The target is ribosomal subunit interface protein, or possibly one domain of it.

Target sequence: MNVQIQTVHFDADSKLIDHVNKKIQKLNTFYDRIVSVDVFLKLDNIAHQIKDKIAEIKVRVPRQDLFVKHESKSFEESFDLAFDSLVAQIKKQKEKKFQ

Starting nanobody, numbered sequentially along the chain: QVQLVESGGGLVQAGGSLRLACIASGRTSSLEMMAWFRQAPGKEREFVAAILTKSPVTYYGESVKGRFTISRDNAKNTVYLQMNRLKPEDTAVYFCAAATKPSIGPHIREKMDFWGQGTQVTVSS

Backbone model:
């Protein structure tokens, strides 16, 4: 499983990077056919926007890509919410596959 | 003390491929990130790619994403840069760098603790 992290308009420190990496490594417990994960952490400089910290997660699996996005006032929160949405999508796909 | 030694540079035609290697020696157990940078004549040193030493997490500069691949061999304390579909604009001195704390973002250059001497890559048309 290949993991990439990209940032836009800010520097991610070791604490944020470690948090993201730990959560992404847990994805294999939900679905073992993940080819790659791309995480994009973006600071949106639109004026007067309080929820300006965006996390996007793209996951490549055989035959399709999964994509989630969330924004909030902190990168950790945005990533955690995006990650929860990703896990929900993976679980929904597994249920569909068994039906 | 950590020492970084680059190898694999040279002359290659546009569209070609080249593989750089960086061997780390000394107190390498403290390293948490290794990276490649490059500097063309008259320009500032720019970020190319980085990899964490403890996990397969990578980070790429926009101009090389999809063409260059960073990888590592932990047993040899070696990091590689596979450069494909080379362009004349890739001509530069390529530097290996390493850090004891990872960082991802536009100021990654200032976060590097150790630097190699560089290896020349020249891409002819």

All structures and binding effects described here came from computation, not experiment.

## Tyrosine at 105

Looking at G105Y, the predicted binding verdict was strongly unfavorable. The binder's G105, in CDR3, had only grazed target residues T7, F10 and D11, and the mutant could not be placed with confidence. Glycine fits tight spaces and unusual backbone angles, so a large ring may have crowded the site or distorted the loop.

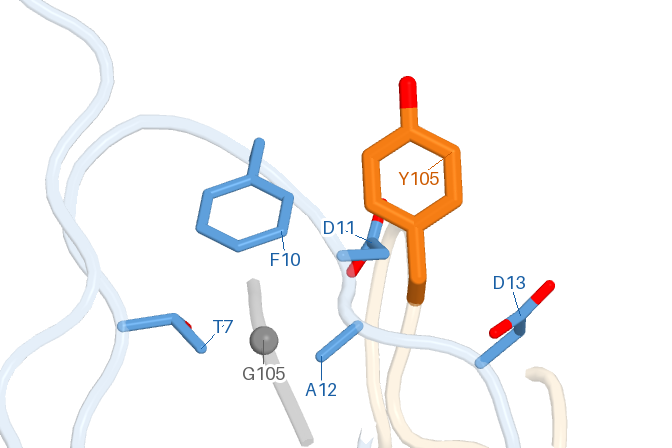
G105Y laid onto the parent's pose near target T7, F10 and D11, with the old side chain gray, the new one orange and target residues blue. In every panel, a dashed line is a polar contact in that particular model; the text counts only contacts that most of the models share.

## Positions 55, 58 and 105

S55T/T58L/G105D rendered the binder far less potent in prediction, leaving no reliable pose. In the parent's CDR2, S55 hydrogen-bonded to N21 on the target helix, while T58 paired backbone to backbone with V3 and I5 on a target strand. Leucine lacks threonine's hydroxyl, and aspartate at 105 could have repelled target D11, but the effects could not be separated.

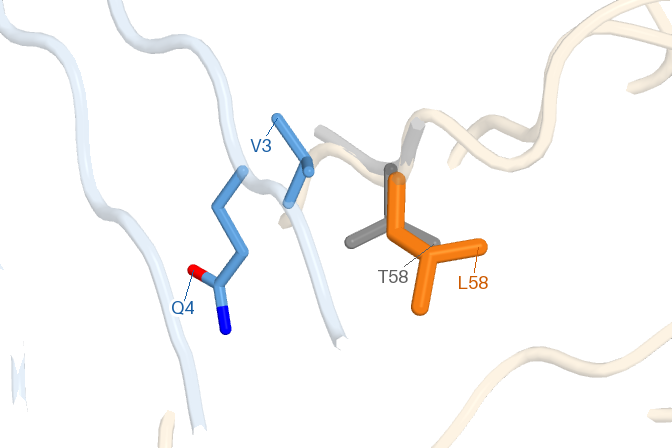
T58L laid onto the parent's pose beside target V3 and Q4.

## Tyrosine at 58

With T58Y in place, the binder was predicted to underperform the parent by a wide margin. The tyrosine packed against target N2 and kept the backbone pairing with V3, but lost the pairing with I5 and threonine's additional hydrogen bond to V3. Binder Y59 and Y60 also stopped packing against target Q6 and Q4. The ring seemed to have partly peeled the strands apart.

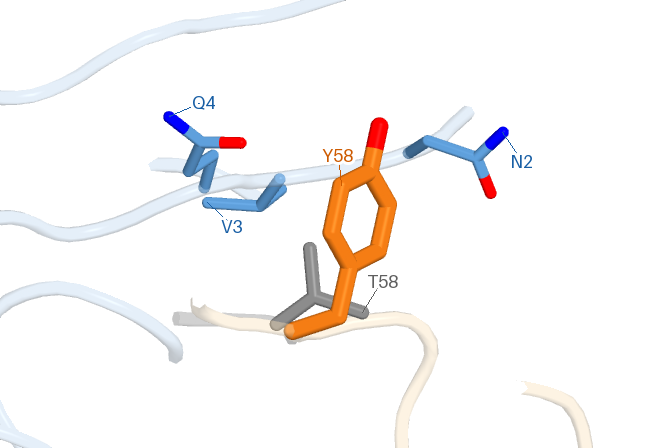
T58Y with target N2, V3 and Q4.

## Positions 56, 104 and 106

For P56M/I104L/P106K, the computed verdict was strongly unfavorable, and no dependable pose emerged. The parent's I104 had packed against target I5, T7 and I17 and made a backbone hydrogen bond with A12. Its P106 had rested on target D11, while P56 made little contact. Reshaping a central hydrophobic residue and removing two loop-stiffening prolines were both plausible costs.

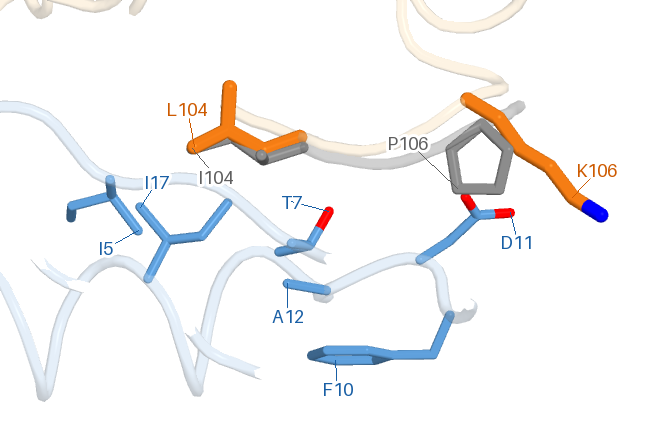
I104L and P106K with target I5, T7, D11 and I17.

## Positions 56, 57 and 107

P56L/V57L/H107K made the binder much less potent in the model. L56 scarcely reached the target, and L57 packed against target V3, I5 and N21 as valine had. K107 kept its backbone hydrogen bond to target D11 but lost histidine's other one, and formed no salt bridge. Binder L52 and Y59 gained packing on target I17 and I5, but binder E32 came close to the like-charged target D18. That repulsion and the lost bond may have outweighed the gains.

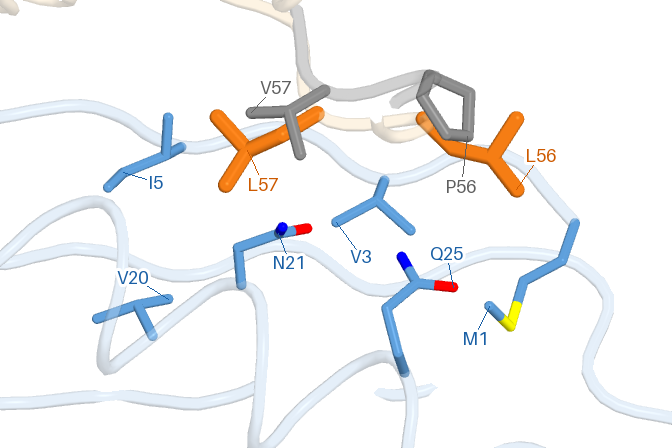
V57L and P56L with target V3, I5, N21 and Q25.

## Positions 56, 58 and 105

With P56R/T58V/G105R in place, the binder fell far below the parent in predicted binding and had no trustworthy pose. Valine preserves the shape of the strand-pairing T58 but lacks its hydroxyl, and long arginines replaced two compact residues at the edge of contact. The acidic target D11 lay near position 105, yet offering an opposite charge was not enough in this combination.

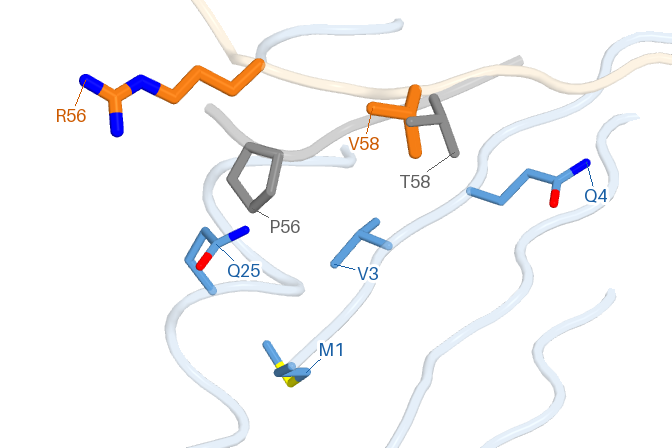
T58V and P56R with target M1, V3, Q4 and Q25.

## Threonine at 103

Looking at S103T, the predicted verdict was favorable, and this mutant became the parent. In CDR3, serine had only brushed target A12 and I17, whereas threonine packed against D11. The neighboring binder residue I104 also gained a backbone hydrogen bond to target T7. The added methyl group probably helped seat the loop, since branching near the backbone restricts the shapes a chain can adopt.

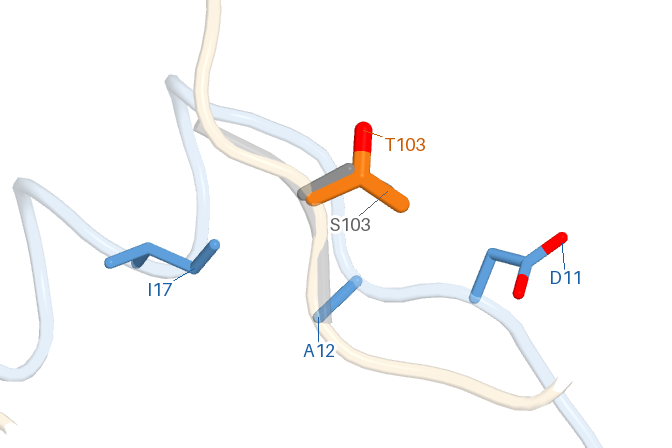
S103T with target D11, A12 and I17.

## Positions 55, 58 and 108

S55N/T58S/I108K left the binder far less potent by prediction, with its pose unresolved. Asparagine changed the reach of the group that had bonded to target N21. Serine kept the hydroxyl of T58 but gave up the branching that favors a strand. Lysine added charge where binder I108 had hardly met target D11. No single mutation could be blamed.

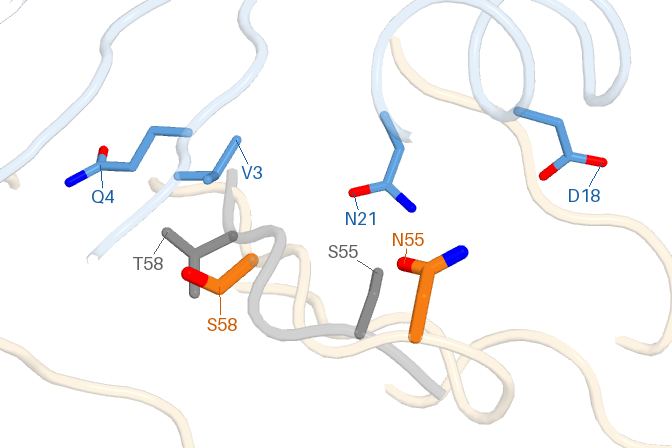
T58S and S55N with target V3, Q4, D18 and N21.

## Positions 59, 104 and 107

With Y59L/I104L/H107N in place, the binder was computed to trail the parent badly. L59 still packed against target Q6, and N107 retained all of histidine's contacts with D11. L104 kept its contacts with target I5, I17 and A12 but lost both packing and hydrogen bonding with T7, and binder T58 lost one hydrogen bond to target V3. These losses suggested that isoleucine's shape mattered at 104, although the mutation was never tested alone.

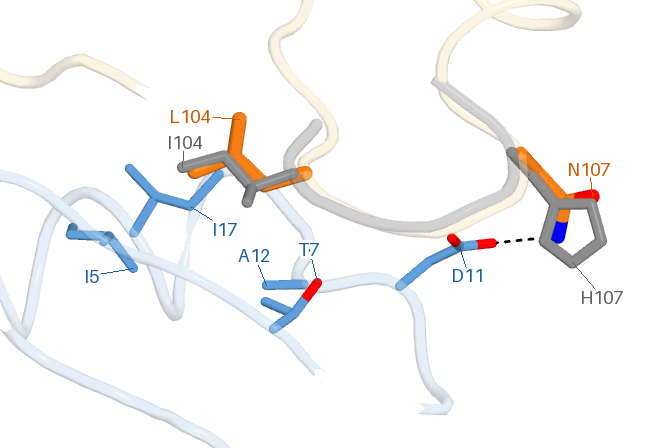
I104L and H107N with target I5, T7, D11 and I17.

## Threonine at 55

For S55T, the predicted verdict was neutral, and the parent was retained. Threonine preserved the hydrogen bond to target N21 and added packing against Q25 on the same helix. The extra contact brought no clear benefit, but its tolerance suggested that S55T had not been the main problem in the earlier S55T/T58L/G105D mutant.

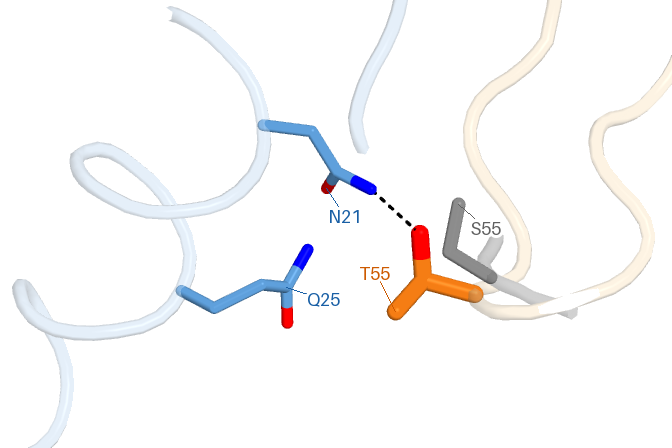
S55T with target N21 and Q25.

## Methionine at 57

V57M rendered the binder more potent in prediction and was carried forward. Methionine kept valine's packing against target V3, I5 and N21 and also reached V20. Binder L52 and Y59 gained contacts with target I17 and I5, respectively. A longer, flexible nonpolar side chain apparently filled more of the space between the target's strand and helix.

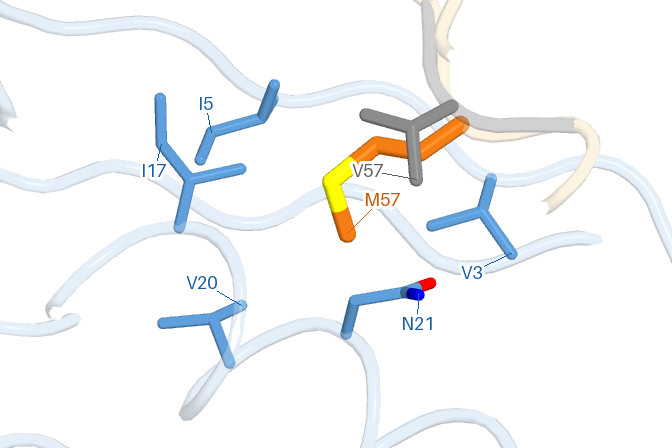
V57M with target V3, I5, V20 and N21.

## Positions 57, 102 and 106

With M57I/P102F/P106K in place, the binder greatly underperformed the parent in the model and could not be positioned reliably. Isoleucine shortened the side chain that had reached target V20. Phenylalanine added bulk where binder P102 had packed and hydrogen-bonded against S14 of the target helix. Lysine again replaced the proline resting on target D11. Crowding or a looser CDR3 could have contributed.

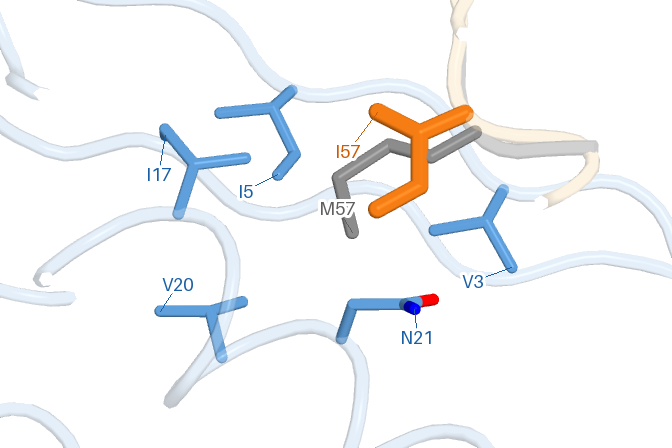
M57I with target V3, I5, V20 and N21.

## Positions 55, 59 and 107

Looking at S55L/Y59R/H107E, the computed verdict was strongly unfavorable, with no credible pose. Leucine could not supply serine's hydrogen bond to target N21, and arginine replaced a ring that had packed against target I5 and Q6. Glutamate put a negative charge at a position that had bonded to the acidic target D11. Repulsion there was a plausible but unisolated cause.

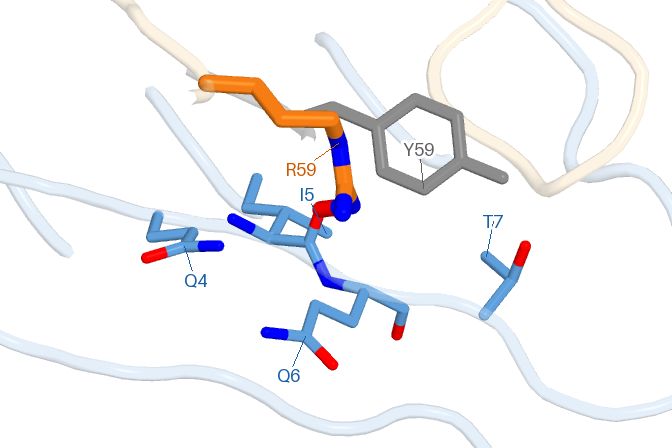
Y59R with target Q4, I5, Q6 and T7.

## Positions 57, 102 and 107

M57V/P102A/H107S raised the binder's predicted potency, and the mutant became the parent. The restored V57 packed against target I5, I17 and N21, giving up V3 and V20. A102 kept the backbone hydrogen bond with target S14 without proline's packing, and S107 likewise kept both hydrogen bonds to D11 without histidine's packing.

Binder P56 now packed against target M1 and paired with the backbone of V3. In exchange, binder L52 left target I17, S55 lost its bond to N21, and T58 lost its additional bond to V3. The smaller side chains may have let the binder settle differently along the strand, though none could be credited individually.

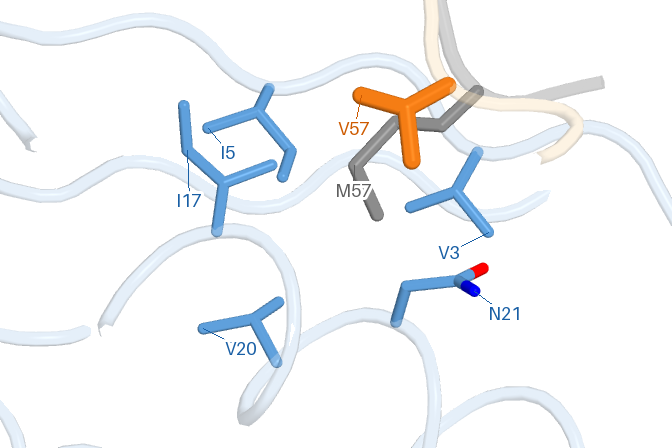
M57V with target V3, I5, I17, V20 and N21.

## Positions 59, 103 and 105

With Y59S/T103E/G105S in place, the binder was predicted to fall well short of the parent. S59 traded packing on target Q6 for a hydrogen bond to the I5 backbone, and E103 brought a like charge close to target D11. S105 packed against and hydrogen-bonded to D11, and binder K111 formed a salt bridge with it, but S107 lost both of its bonds there. The new contacts evidently did not make up for the disruption.

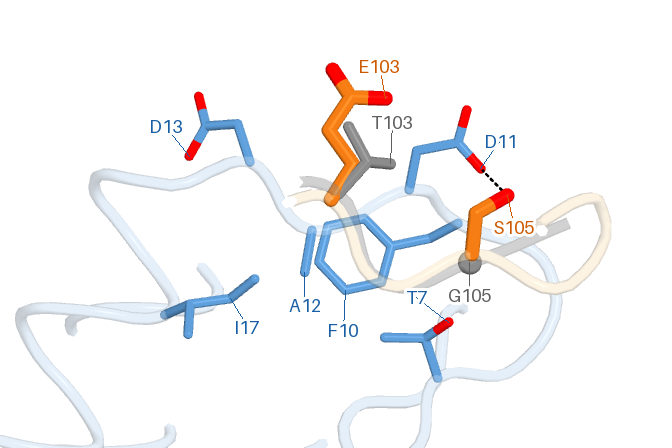
G105S and T103E with target T7, F10, D11 and A12.

## Glutamine at 59

For Y59Q, the predicted verdict was unfavorable. Tyrosine had packed against Q6 on the target strand, whereas glutamine only skimmed I5. Although Q6 is polar, its side chain offers a surface for a flat ring to lie against, and a flexible amide apparently made a poorer partner.

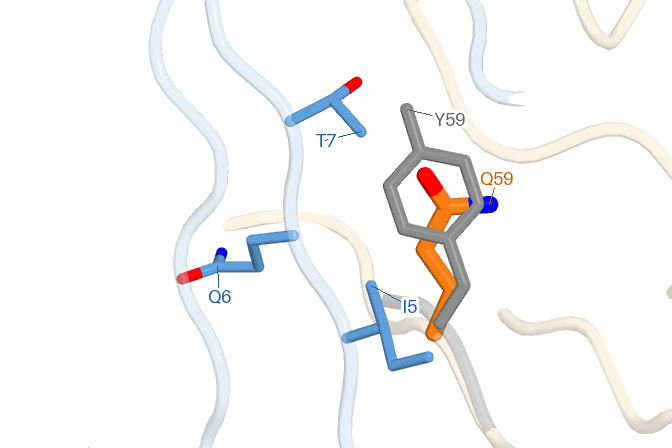
Y59Q with target I5, Q6 and T7.

## Glycine at 102

A102G rendered the binder much less potent in the model. The backbone hydrogen bond with target S14 survived, but distant contacts did not: binder P56 lost its hold on target M1 and V3, and framework residue Y60 lost its hydrogen bond to target Q6. The local contacts did not explain this. Added flexibility in CDR3 may have shifted the whole binder.

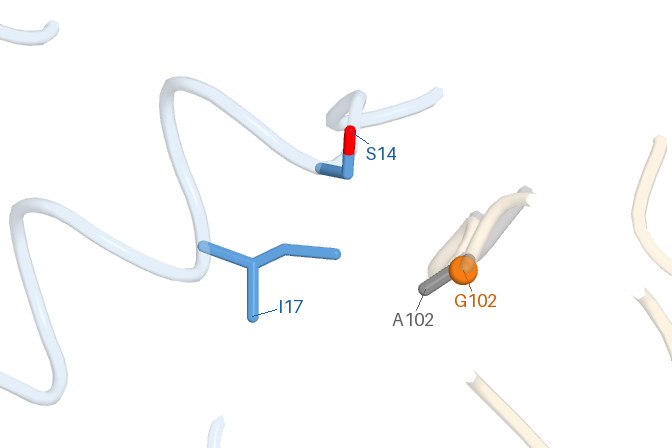
A102G with target S14 and I17.

## Tyrosine at 102

With A102Y in place, the binder underperformed the parent in predicted binding. The ring packed against target S14 and I17, but the backbone hydrogen bond with S14 disappeared, and binder I104 lost contact with target I5. The bulk probably pushed the loop out of its seat.

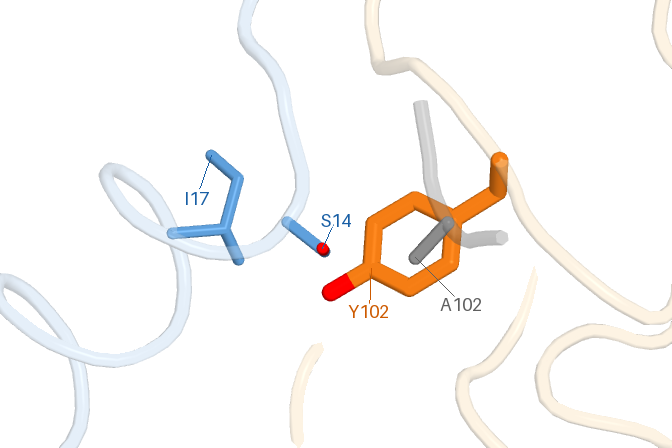
A102Y with target S14 and I17.

## The resulting design

The best design carried P102A/S103T/H107S, with position 57 back at valine. It was predicted to bind far better than the starting nanobody, and its interface was modelled with confidence.

Final sequence: QVQLVESGGGLVQAGGSLRLACIASGRTSSLEMMAWFRQAPGKEREFVAAILTKSPVTYYGESVKGRFTISRDNAKNTVYLQMNRLKPEDTAVYFCAAATKATIGPSIREKMDFWGQGTQVTVSS

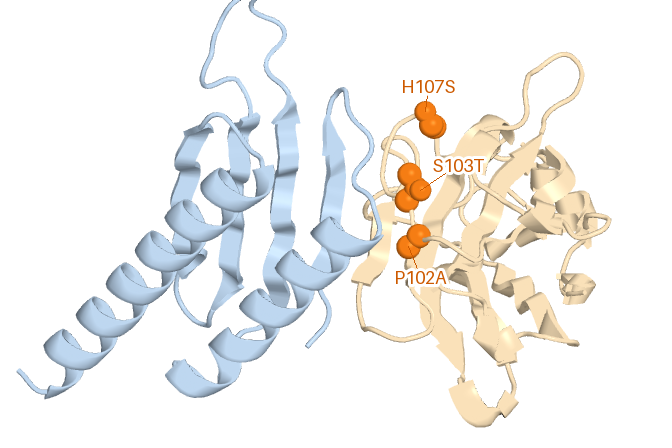
The whole final complex, with the target pale blue, the binder pale orange and side chains that differ from the start as orange spheres.

The predictions favored a binder that paired with the target's V3–T7 strand while holding the adjoining loop and helix. Along that strand, binder P56 and T58 supplied backbone hydrogen bonds, and Y59 and Y60 laid their rings against target Q6 and Q4. Position 57 suited a nonpolar side chain: methionine helped in one setting, while valine served in the best design. Position 55 accepted serine or threonine.

In CDR3, the models favored I104 against target I5, T7 and I17, supported by T103 against D11. Position 102 suited a compact residue other than glycine that could keep the backbone bond with target S14. A small hydrogen-bonding serine at 107 met target D11, P106 rested on target F10, and every mutant that replaced G105 fared much worse.

The predictions argued against aromatic bulk at 58, 102 and 105, and against giving up the ring at 59. Acidic residues near target D11 also looked unwise, although they appeared only in combinations. Added contacts tended to help only when the strand pairing and the seating of CDR3 survived.